The binder, a helical minibinder of 93 residues, covered a mostly helical surface of an integrase from Burkholderia, possibly a single domain of that protein. The patch ran from a basic strand, past an exposed tryptophan and a proline-containing loop, to a helix rich in glutamate.

Target sequence: MNAHLFRVGKVWHYRFQINGARVQRSTRETVKHRAEAVAERAYRQARLWARGDAPVPTLRELVQEWLAAHESIRSRAYIRNVDTFGRLHLYGLADVMVDELTTPLVETAMLAHRRAHAAASVNHWLNLLKVVCK

Starting binder sequence: HHHHGMSPELEAELERLFARALELDKDGSAAAYREIRATFREIIRLADEAGVSLEDLANWAMDEGEKAGNESIANIFIRVLSEYRREHGHHHH

Folding the sequences together gives this model.
Amino acid sequence: MNAHLFRVGKVWHYRFQINGARVQRSTRETVKHRAEAVAERAYRQARLWARGDAPVPTLRELVQEWLAAHESIRSRAYIRNVDTFGRLHLYGLADVMVDELTTPLVETAMLAHRRAHAAASVNHWLNLLKVVCK
Amino acid sequence: HHHHGMSPELEAELERLFARALELDKDGSAAAYREIRATFREIIRLADEAGVSLEDLANWAMDEGEKAGNESIANIFIRVLSEYRREHGHHHH
Repeated sequence: MNAHLFRVGKVWHYRFQINGARVQRSTRETVKHRAEAVAERAYRQARLWARGDAPVPTLRELVQEWLAAHESIRSRAYIRNVDTFGRLHLYGLADVMVDELTTPLVETAMLAHRRAHAAASVNHWLNLLKVVCK
Repeated sequence: HHHHGMSPELEAELERLFARALELDKDGSAAAYREIRATFREIIRLADEAGVSLEDLANWAMDEGEKAGNESIANIFIRVLSEYRREHGHHHH
């Protein structure tokens, strides 16, 4: 069962139940589709937790974990490239759970990168995405 | 809506540590991320030693993230808590 959205003033809230336990929190979002994304992430993480499964990270979190694991074993230049990728070049992918990355989403982000950077930079961008998601 | 299983003294200490993690999150560096994870492991050890259930602690962290407007840091906490749960027990027993 998906989360139920409702407004308190201008701010969207969600509620749902997991194994009979009620969860209700603010999204802190005033835009419904952003609030829906927050609620869906919350519901999914709660289901994984209840099953004893590992929570799925967002791409932003995955990059940070990758950096923490590899900082001592990769060159400083390579670490700096991945750090820049995570801070500046995730575009609309940053808050997407990594198992929900789709080809259309990646292509949209790739196109955004291409508009601001040289074509050779796009191949590098794709390689970094593949490396952190491996 | 209550932080079950926590004395006021424990809750104050955990909130102080969580506030430290919130401040570190502003940095955005890999070193800050490692310190956030270490801080969260300290919170979890203190809570577990005091007999706070992992479910209550998960709910507490989500409440703290909501109060701070930082969904991401609460999710990081839950992932660290999940690692701790796996290391110290089974999730199906």

All structures and effects on binding came from computer modelling, and none was measured. Each mutant was built on the best design so far, called the incumbent, and compared with it.

The first mutant was N75A, in helix 4 of the binder, where the asparagine only grazed target Q45 and E61. The predicted loss was large. The model could no longer place the binder with confidence, an effect that such faint contacts did not explain.

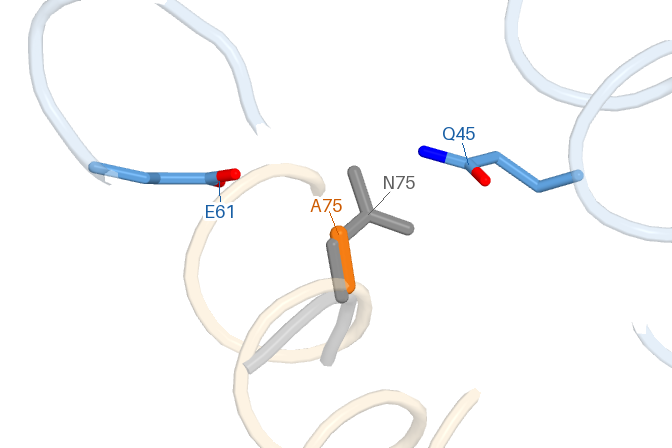
N75A near target Q45 and E61, with the old side chain in gray, the new one in orange and target residues in blue. Here and below, any dashes link polar atoms that lie close in one sampled model; a bond that most other predictions lack is treated as absent in the text.

N75L put a larger, nonpolar side chain at the same lightly touching position. This mutation was predicted to be very harmful, and the binder's placement was again uncertain. Since both a small and a large hydrocarbon fared badly, the site probably needed the polar amide of asparagine.

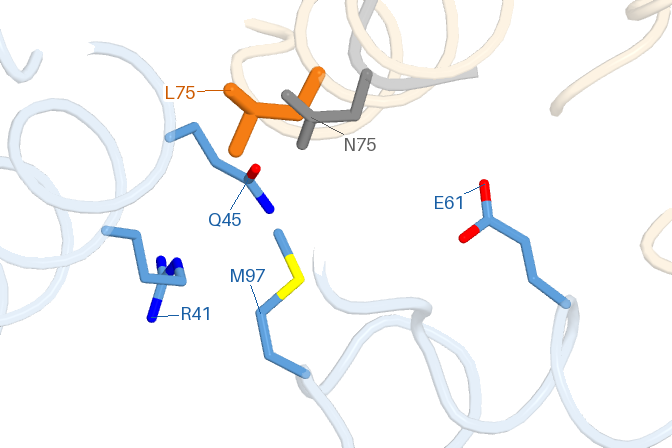
N75L with target R41, Q45, E61 and M97.

One residue along, I76R replaced an isoleucine that rested against target E61. The modelled interface improved, and the mutant became the incumbent. Arginine still lay against E61, and binder S72 gained a hydrogen bond to that glutamate. A positive side chain plausibly suited this acidic stretch, although no salt bridge from it appeared.

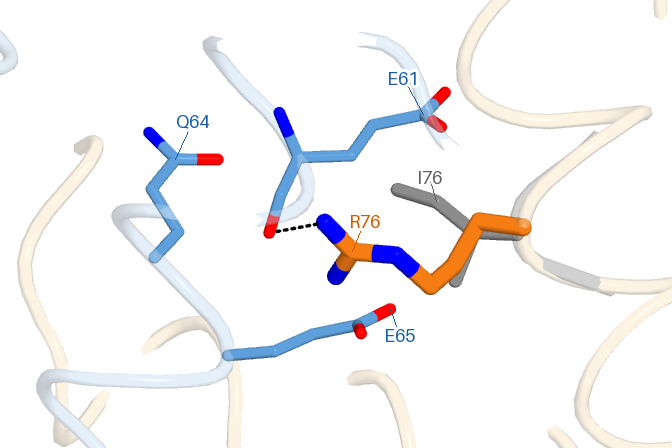
I76R with target E61, Q64 and E65.

In helix 2, A30L enlarged an alanine that touched target L67. It brought a predicted gain and was carried forward. Leucine reached both L67 and A68, presumably covering more of this small nonpolar patch than a methyl group could.

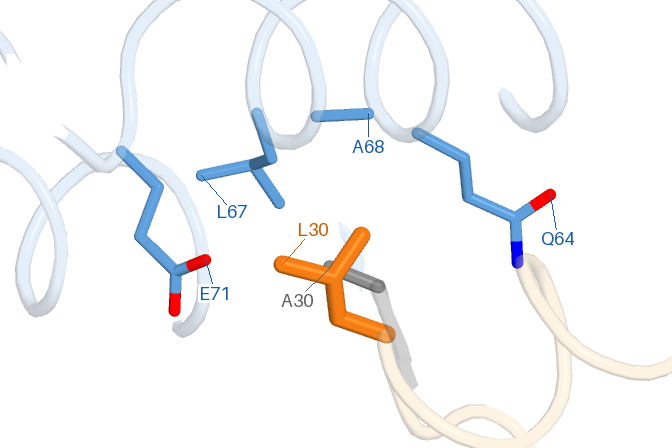
A30L with target Q64, L67, A68 and E71.

Y33F removed the hydroxyl from a helix 2 tyrosine that lay across target Q64, E65 and A68. The change was predicted to be harmless but no better, so the incumbent stayed. Phenylalanine kept Q64 and E65, and the backbone of binder G28 picked up a hydrogen bond to Q64. The ring seemed sufficient without its hydroxyl.

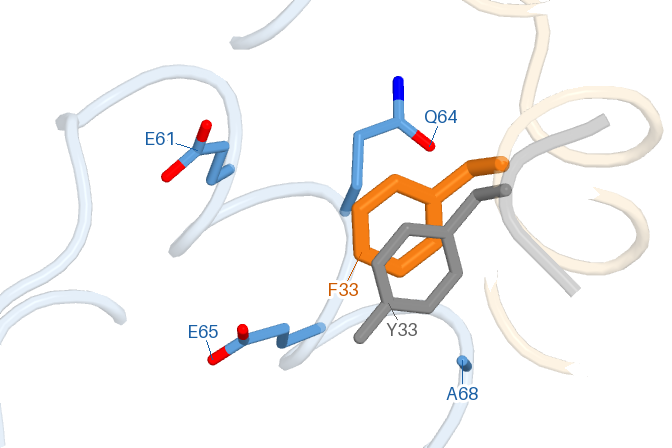
Y33F with target E61, Q64, E65 and A68.

E55H altered a helix 3 glutamate that was hydrogen-bonded to target W49. The modelled interface neither improved nor deteriorated appreciably, and glutamate was retained. Histidine hardly reached the tryptophan, which suggested that this hydrogen bond contributed little.

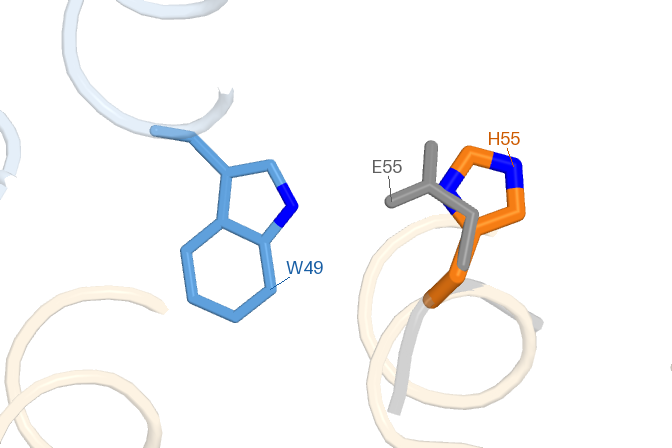
E55H beside target W49.

R85W came next, in helix 4. The arginine had leaned on target W49 and G52 and donated hydrogen bonds to the backbone of W49, G52 and D53. A large predicted loss followed. Tryptophan found no stable contact, and binder L54 and E55 lost their hold on W49, although binder R76 gained a hydrogen bond to target Q64. A rigid indole probably could not replace a flexible side chain able to reach several backbone carbonyls.

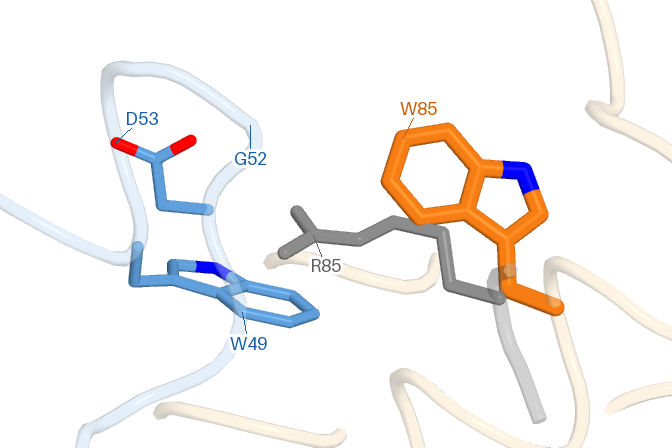
R85W with target W49, G52 and D53.

E66I changed a helix 3 glutamate that sat against target R25 and S26, hydrogen-bonding to the backbone of S26 and, through its own backbone, to target R28. The modelled interface deteriorated sharply. Isoleucine made no lasting contact, and hydrogen bonds from binder E55 to target W49 and from binder R85 to target D53 disappeared too. This arginine-rich edge likely called for an acidic partner.

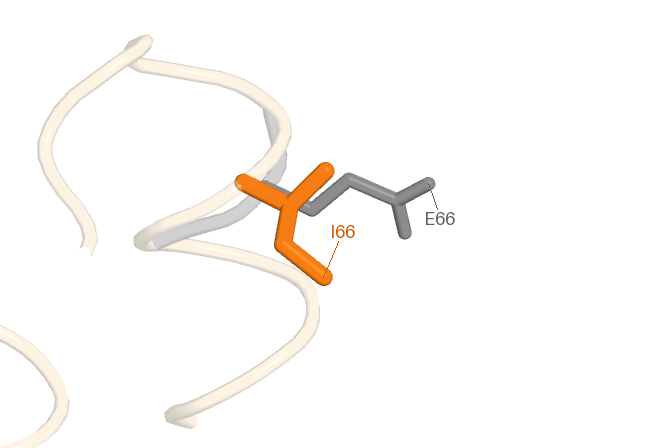
E66I, with the old binder laid onto the new pose and no target residue close enough to draw.

A double mutant combined R76I and R79F in helix 4. Binder R76 had rested on target E61, while binder R79 lay along target P55 and P57, hydrogen-bonded to the P55 backbone and formed a salt bridge with E65. The pair was predicted to be harmful. Isoleucine only brushed Q64, and phenylalanine touched both prolines and E61 without the polar bonds. Other binder residues made new bonds to E61 and E65, but some contacts with target R25, R41 and W49 were lost. Removing positive charge from this acidic region was a likely cause, though the share due to R79F was not isolated.

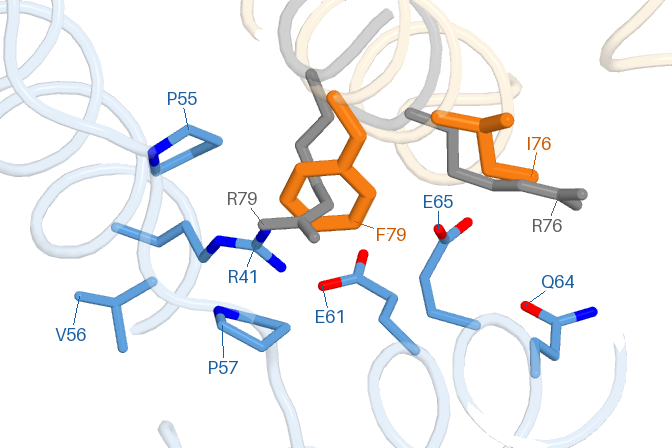
R76I and R79F with target R41, P55, V56, P57, E61, Q64 and E65.

A58P in helix 3 was paired with I78W in helix 4. Both old residues had touched target W49, and the isoleucine also met P55. Together they gave a predicted gain, and this mutant became the incumbent. Proline had no persistent target contact, whereas tryptophan spread over Q45, A46, W49 and P55. Binder N59 gained side-chain contacts with target R25, while a few contacts elsewhere lapsed, including that of binder L54 with W49. The broad indole was an appealing explanation, but neither mutation was tested alone.

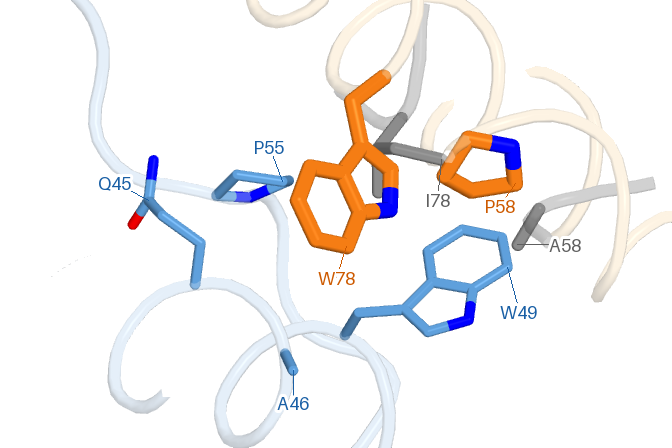
A58P and I78W with target Q45, A46, W49 and P55.

L81D introduced a charge where a helix 4 leucine had pressed against target W49. The predicted loss was severe. Aspartate did hydrogen-bond to W49, but binder E55 lost its own bond to that residue, and binder N59 lost its bonds to target R25. A hydrogen bond was apparently poor compensation for taking nonpolar cover off the aromatic ring.

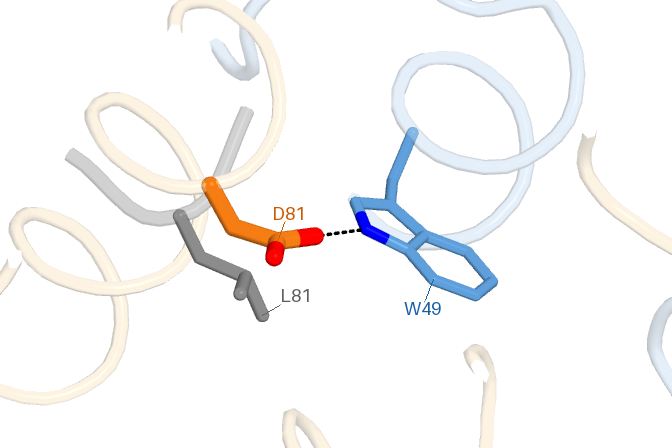
L81D beside target W49.

L81I exchanged the same leucine on target W49 for its isomer. The modelled interface deteriorated, though less than with aspartate. Isoleucine still contacted W49, so the contacts alone offered no explanation. Its branch close to the backbone may have fitted the ring or the helix less well.

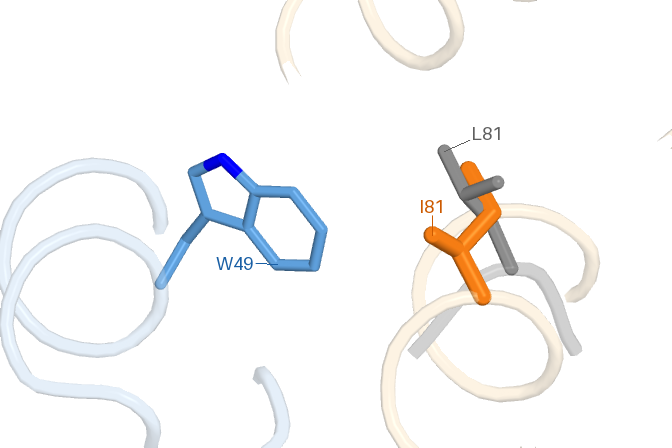
L81I beside target W49.

L30A returned binder position 30 to alanine, removing a leucine that by then touched target L67, A68 and E71. The result was a predicted loss. Alanine barely reached target L67 and D83, binder S82 left target W49, and binder E83 came close to the like-charged target E65. This agreed with the earlier inference that the patch rewarded a larger nonpolar side chain.

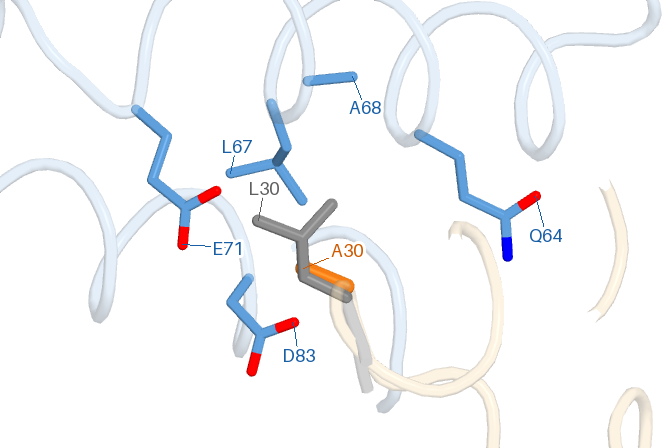
L30A with target Q64, L67, A68, E71 and D83.

G28W added bulk to the binder loop before helix 2, where glycine had only skimmed target Q64, D83 and R87. It was predicted to be harmless, with no clear gain, and was not kept. Tryptophan lay against target V63, Q64, G86 and R87 and hydrogen-bonded to D83. Why these extra contacts earned nothing was unclear, although giving up a flexible loop glycine may have offset them.

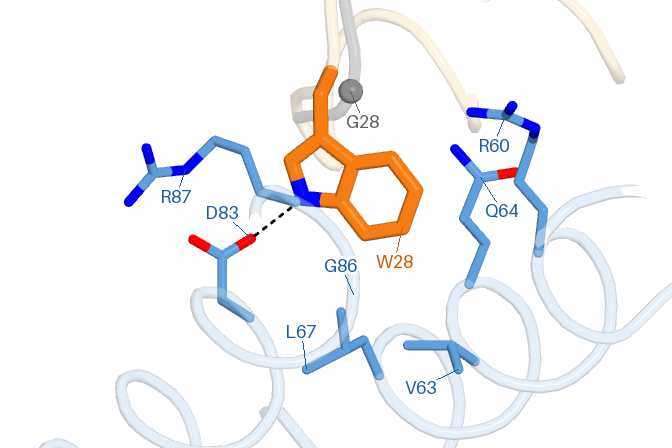
G28W with target R60, V63, Q64, L67, D83, G86 and R87.

E66Y was then combined with L81D. In the incumbent, binder E66 formed salt bridges with target R25 and R28, and binder L81 sat on target W49. The modelled interface deteriorated greatly. Tyrosine rested on R25 without the salt bridges, aspartate again hydrogen-bonded to W49, and binder N59 lost its side-chain grip on R25. Because L81D alone had caused a large predicted loss, the tyrosine's own effect could not be judged.

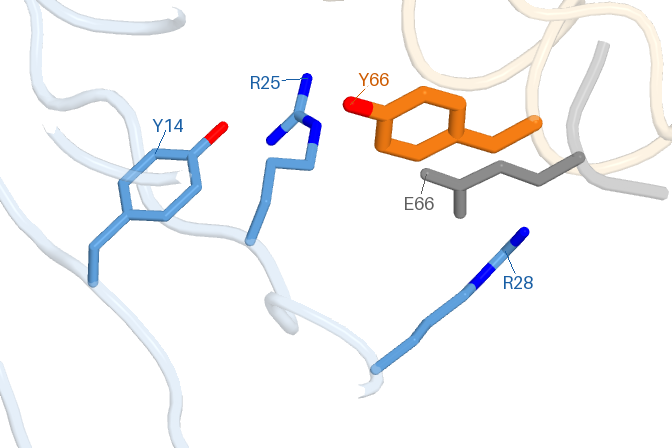
E66Y with target Y14, R25 and R28.

N59H and E66N changed helix 3 residues facing the target's basic edge. Binder N59 had lain against R25 and hydrogen-bonded to it through both side chain and backbone, while binder E66 paired with target R25 and R28. This combination was predicted to be highly harmful. Neither new residue held a contact, and the binder adopted a different pose. Weakening neighbouring anchors together probably released this edge, but the blame could not be divided.

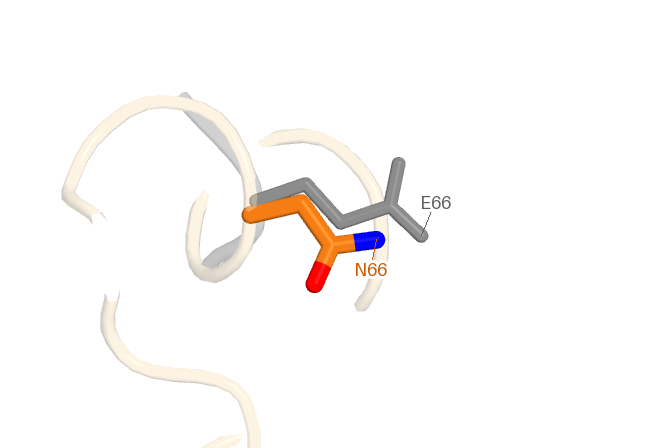
E66N, with the old binder laid onto the new pose and no target residue near enough to show.

N59Q lengthened the asparagine bonded to target R25 by one methylene. A large predicted loss resulted. Glutamine made only glancing contact with target V23, Q24 and R25, and binder R76 lost its backbone hydrogen bond to target E61. With the amide chemistry unchanged, the reach of the side chain seemed to be what mattered.

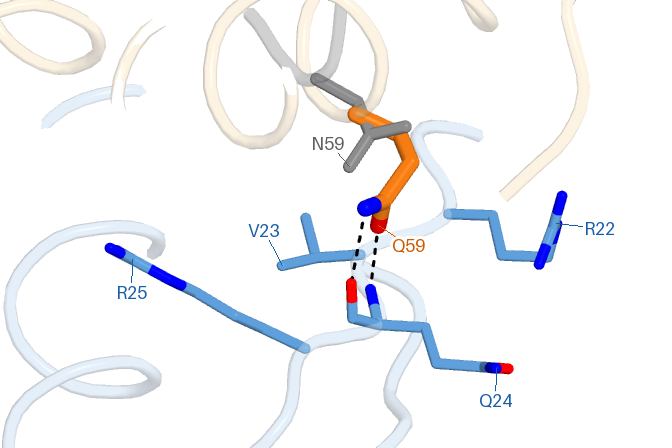
N59Q with target R22, V23, Q24 and R25.

W78K replaced the binder tryptophan that covered target Q45, A46, W49 and P55. The modelled interface deteriorated drastically. Lysine kept no regular contact, and the binder moved to another pose. A slender, charged side chain presumably could not cover this largely nonpolar site. This supported a role for the tryptophan without settling what A58P had contributed.

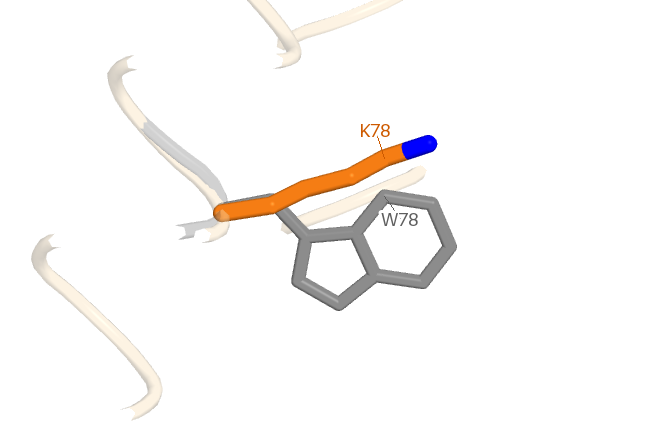
W78K, with the old binder laid onto the new pose and no target residue within drawing distance.

The best design overall carried A30L, A58P, I76R and I78W. It showed a large predicted gain over the start, and its interface was modelled with confidence.

Final binder sequence: HHHHGMSPELEAELERLFARALELDKDGSLAAYREIRATFREIIRLADEAGVSLEDLPNWAMDEGEKAGNESIANRFWRVLSEYRREHGHHHH

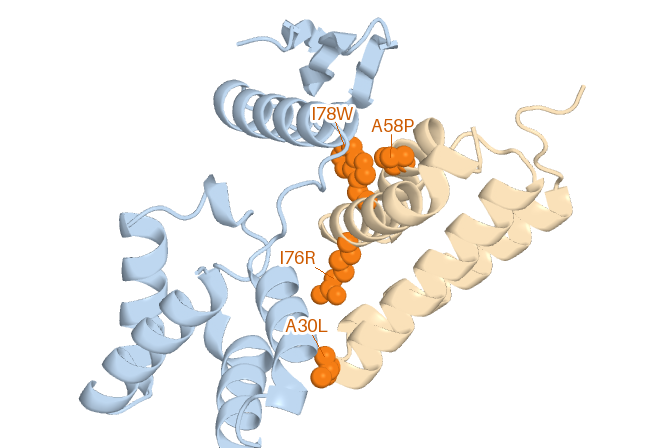
The whole final complex, with the target in pale blue, the binder in pale orange and side chains that differ from the start as orange spheres.

The predictions favored a binder that surrounded target W49 and its neighbours with well-fitted side chains: a broad aromatic at binder position 78, leucine at 81, and arginine at 85 to reach the target backbone. At the basic edge, they favored asparagine at binder position 59 for target R25 and glutamate at 66 for target R25 and R28.

Along the target's acidic helix, the preferred binder residues were arginine at 76 and, on weaker evidence, at 79, with leucine at 30 over target L67 and A68. Asparagine was favored at binder position 75, which in the final model hydrogen-bonded to target Q45, E61 and the backbone of V56. Binder positions 28, 33 and 55 tolerated the alternatives tried.

The predictions argued against charge at binder positions 78 and 81, and against nonpolar replacements for the polar residues at 66, 75 and 85. They also discouraged even small changes of length or branching at 59 and 81, and showed that added contacts alone did not guarantee a better modelled interface.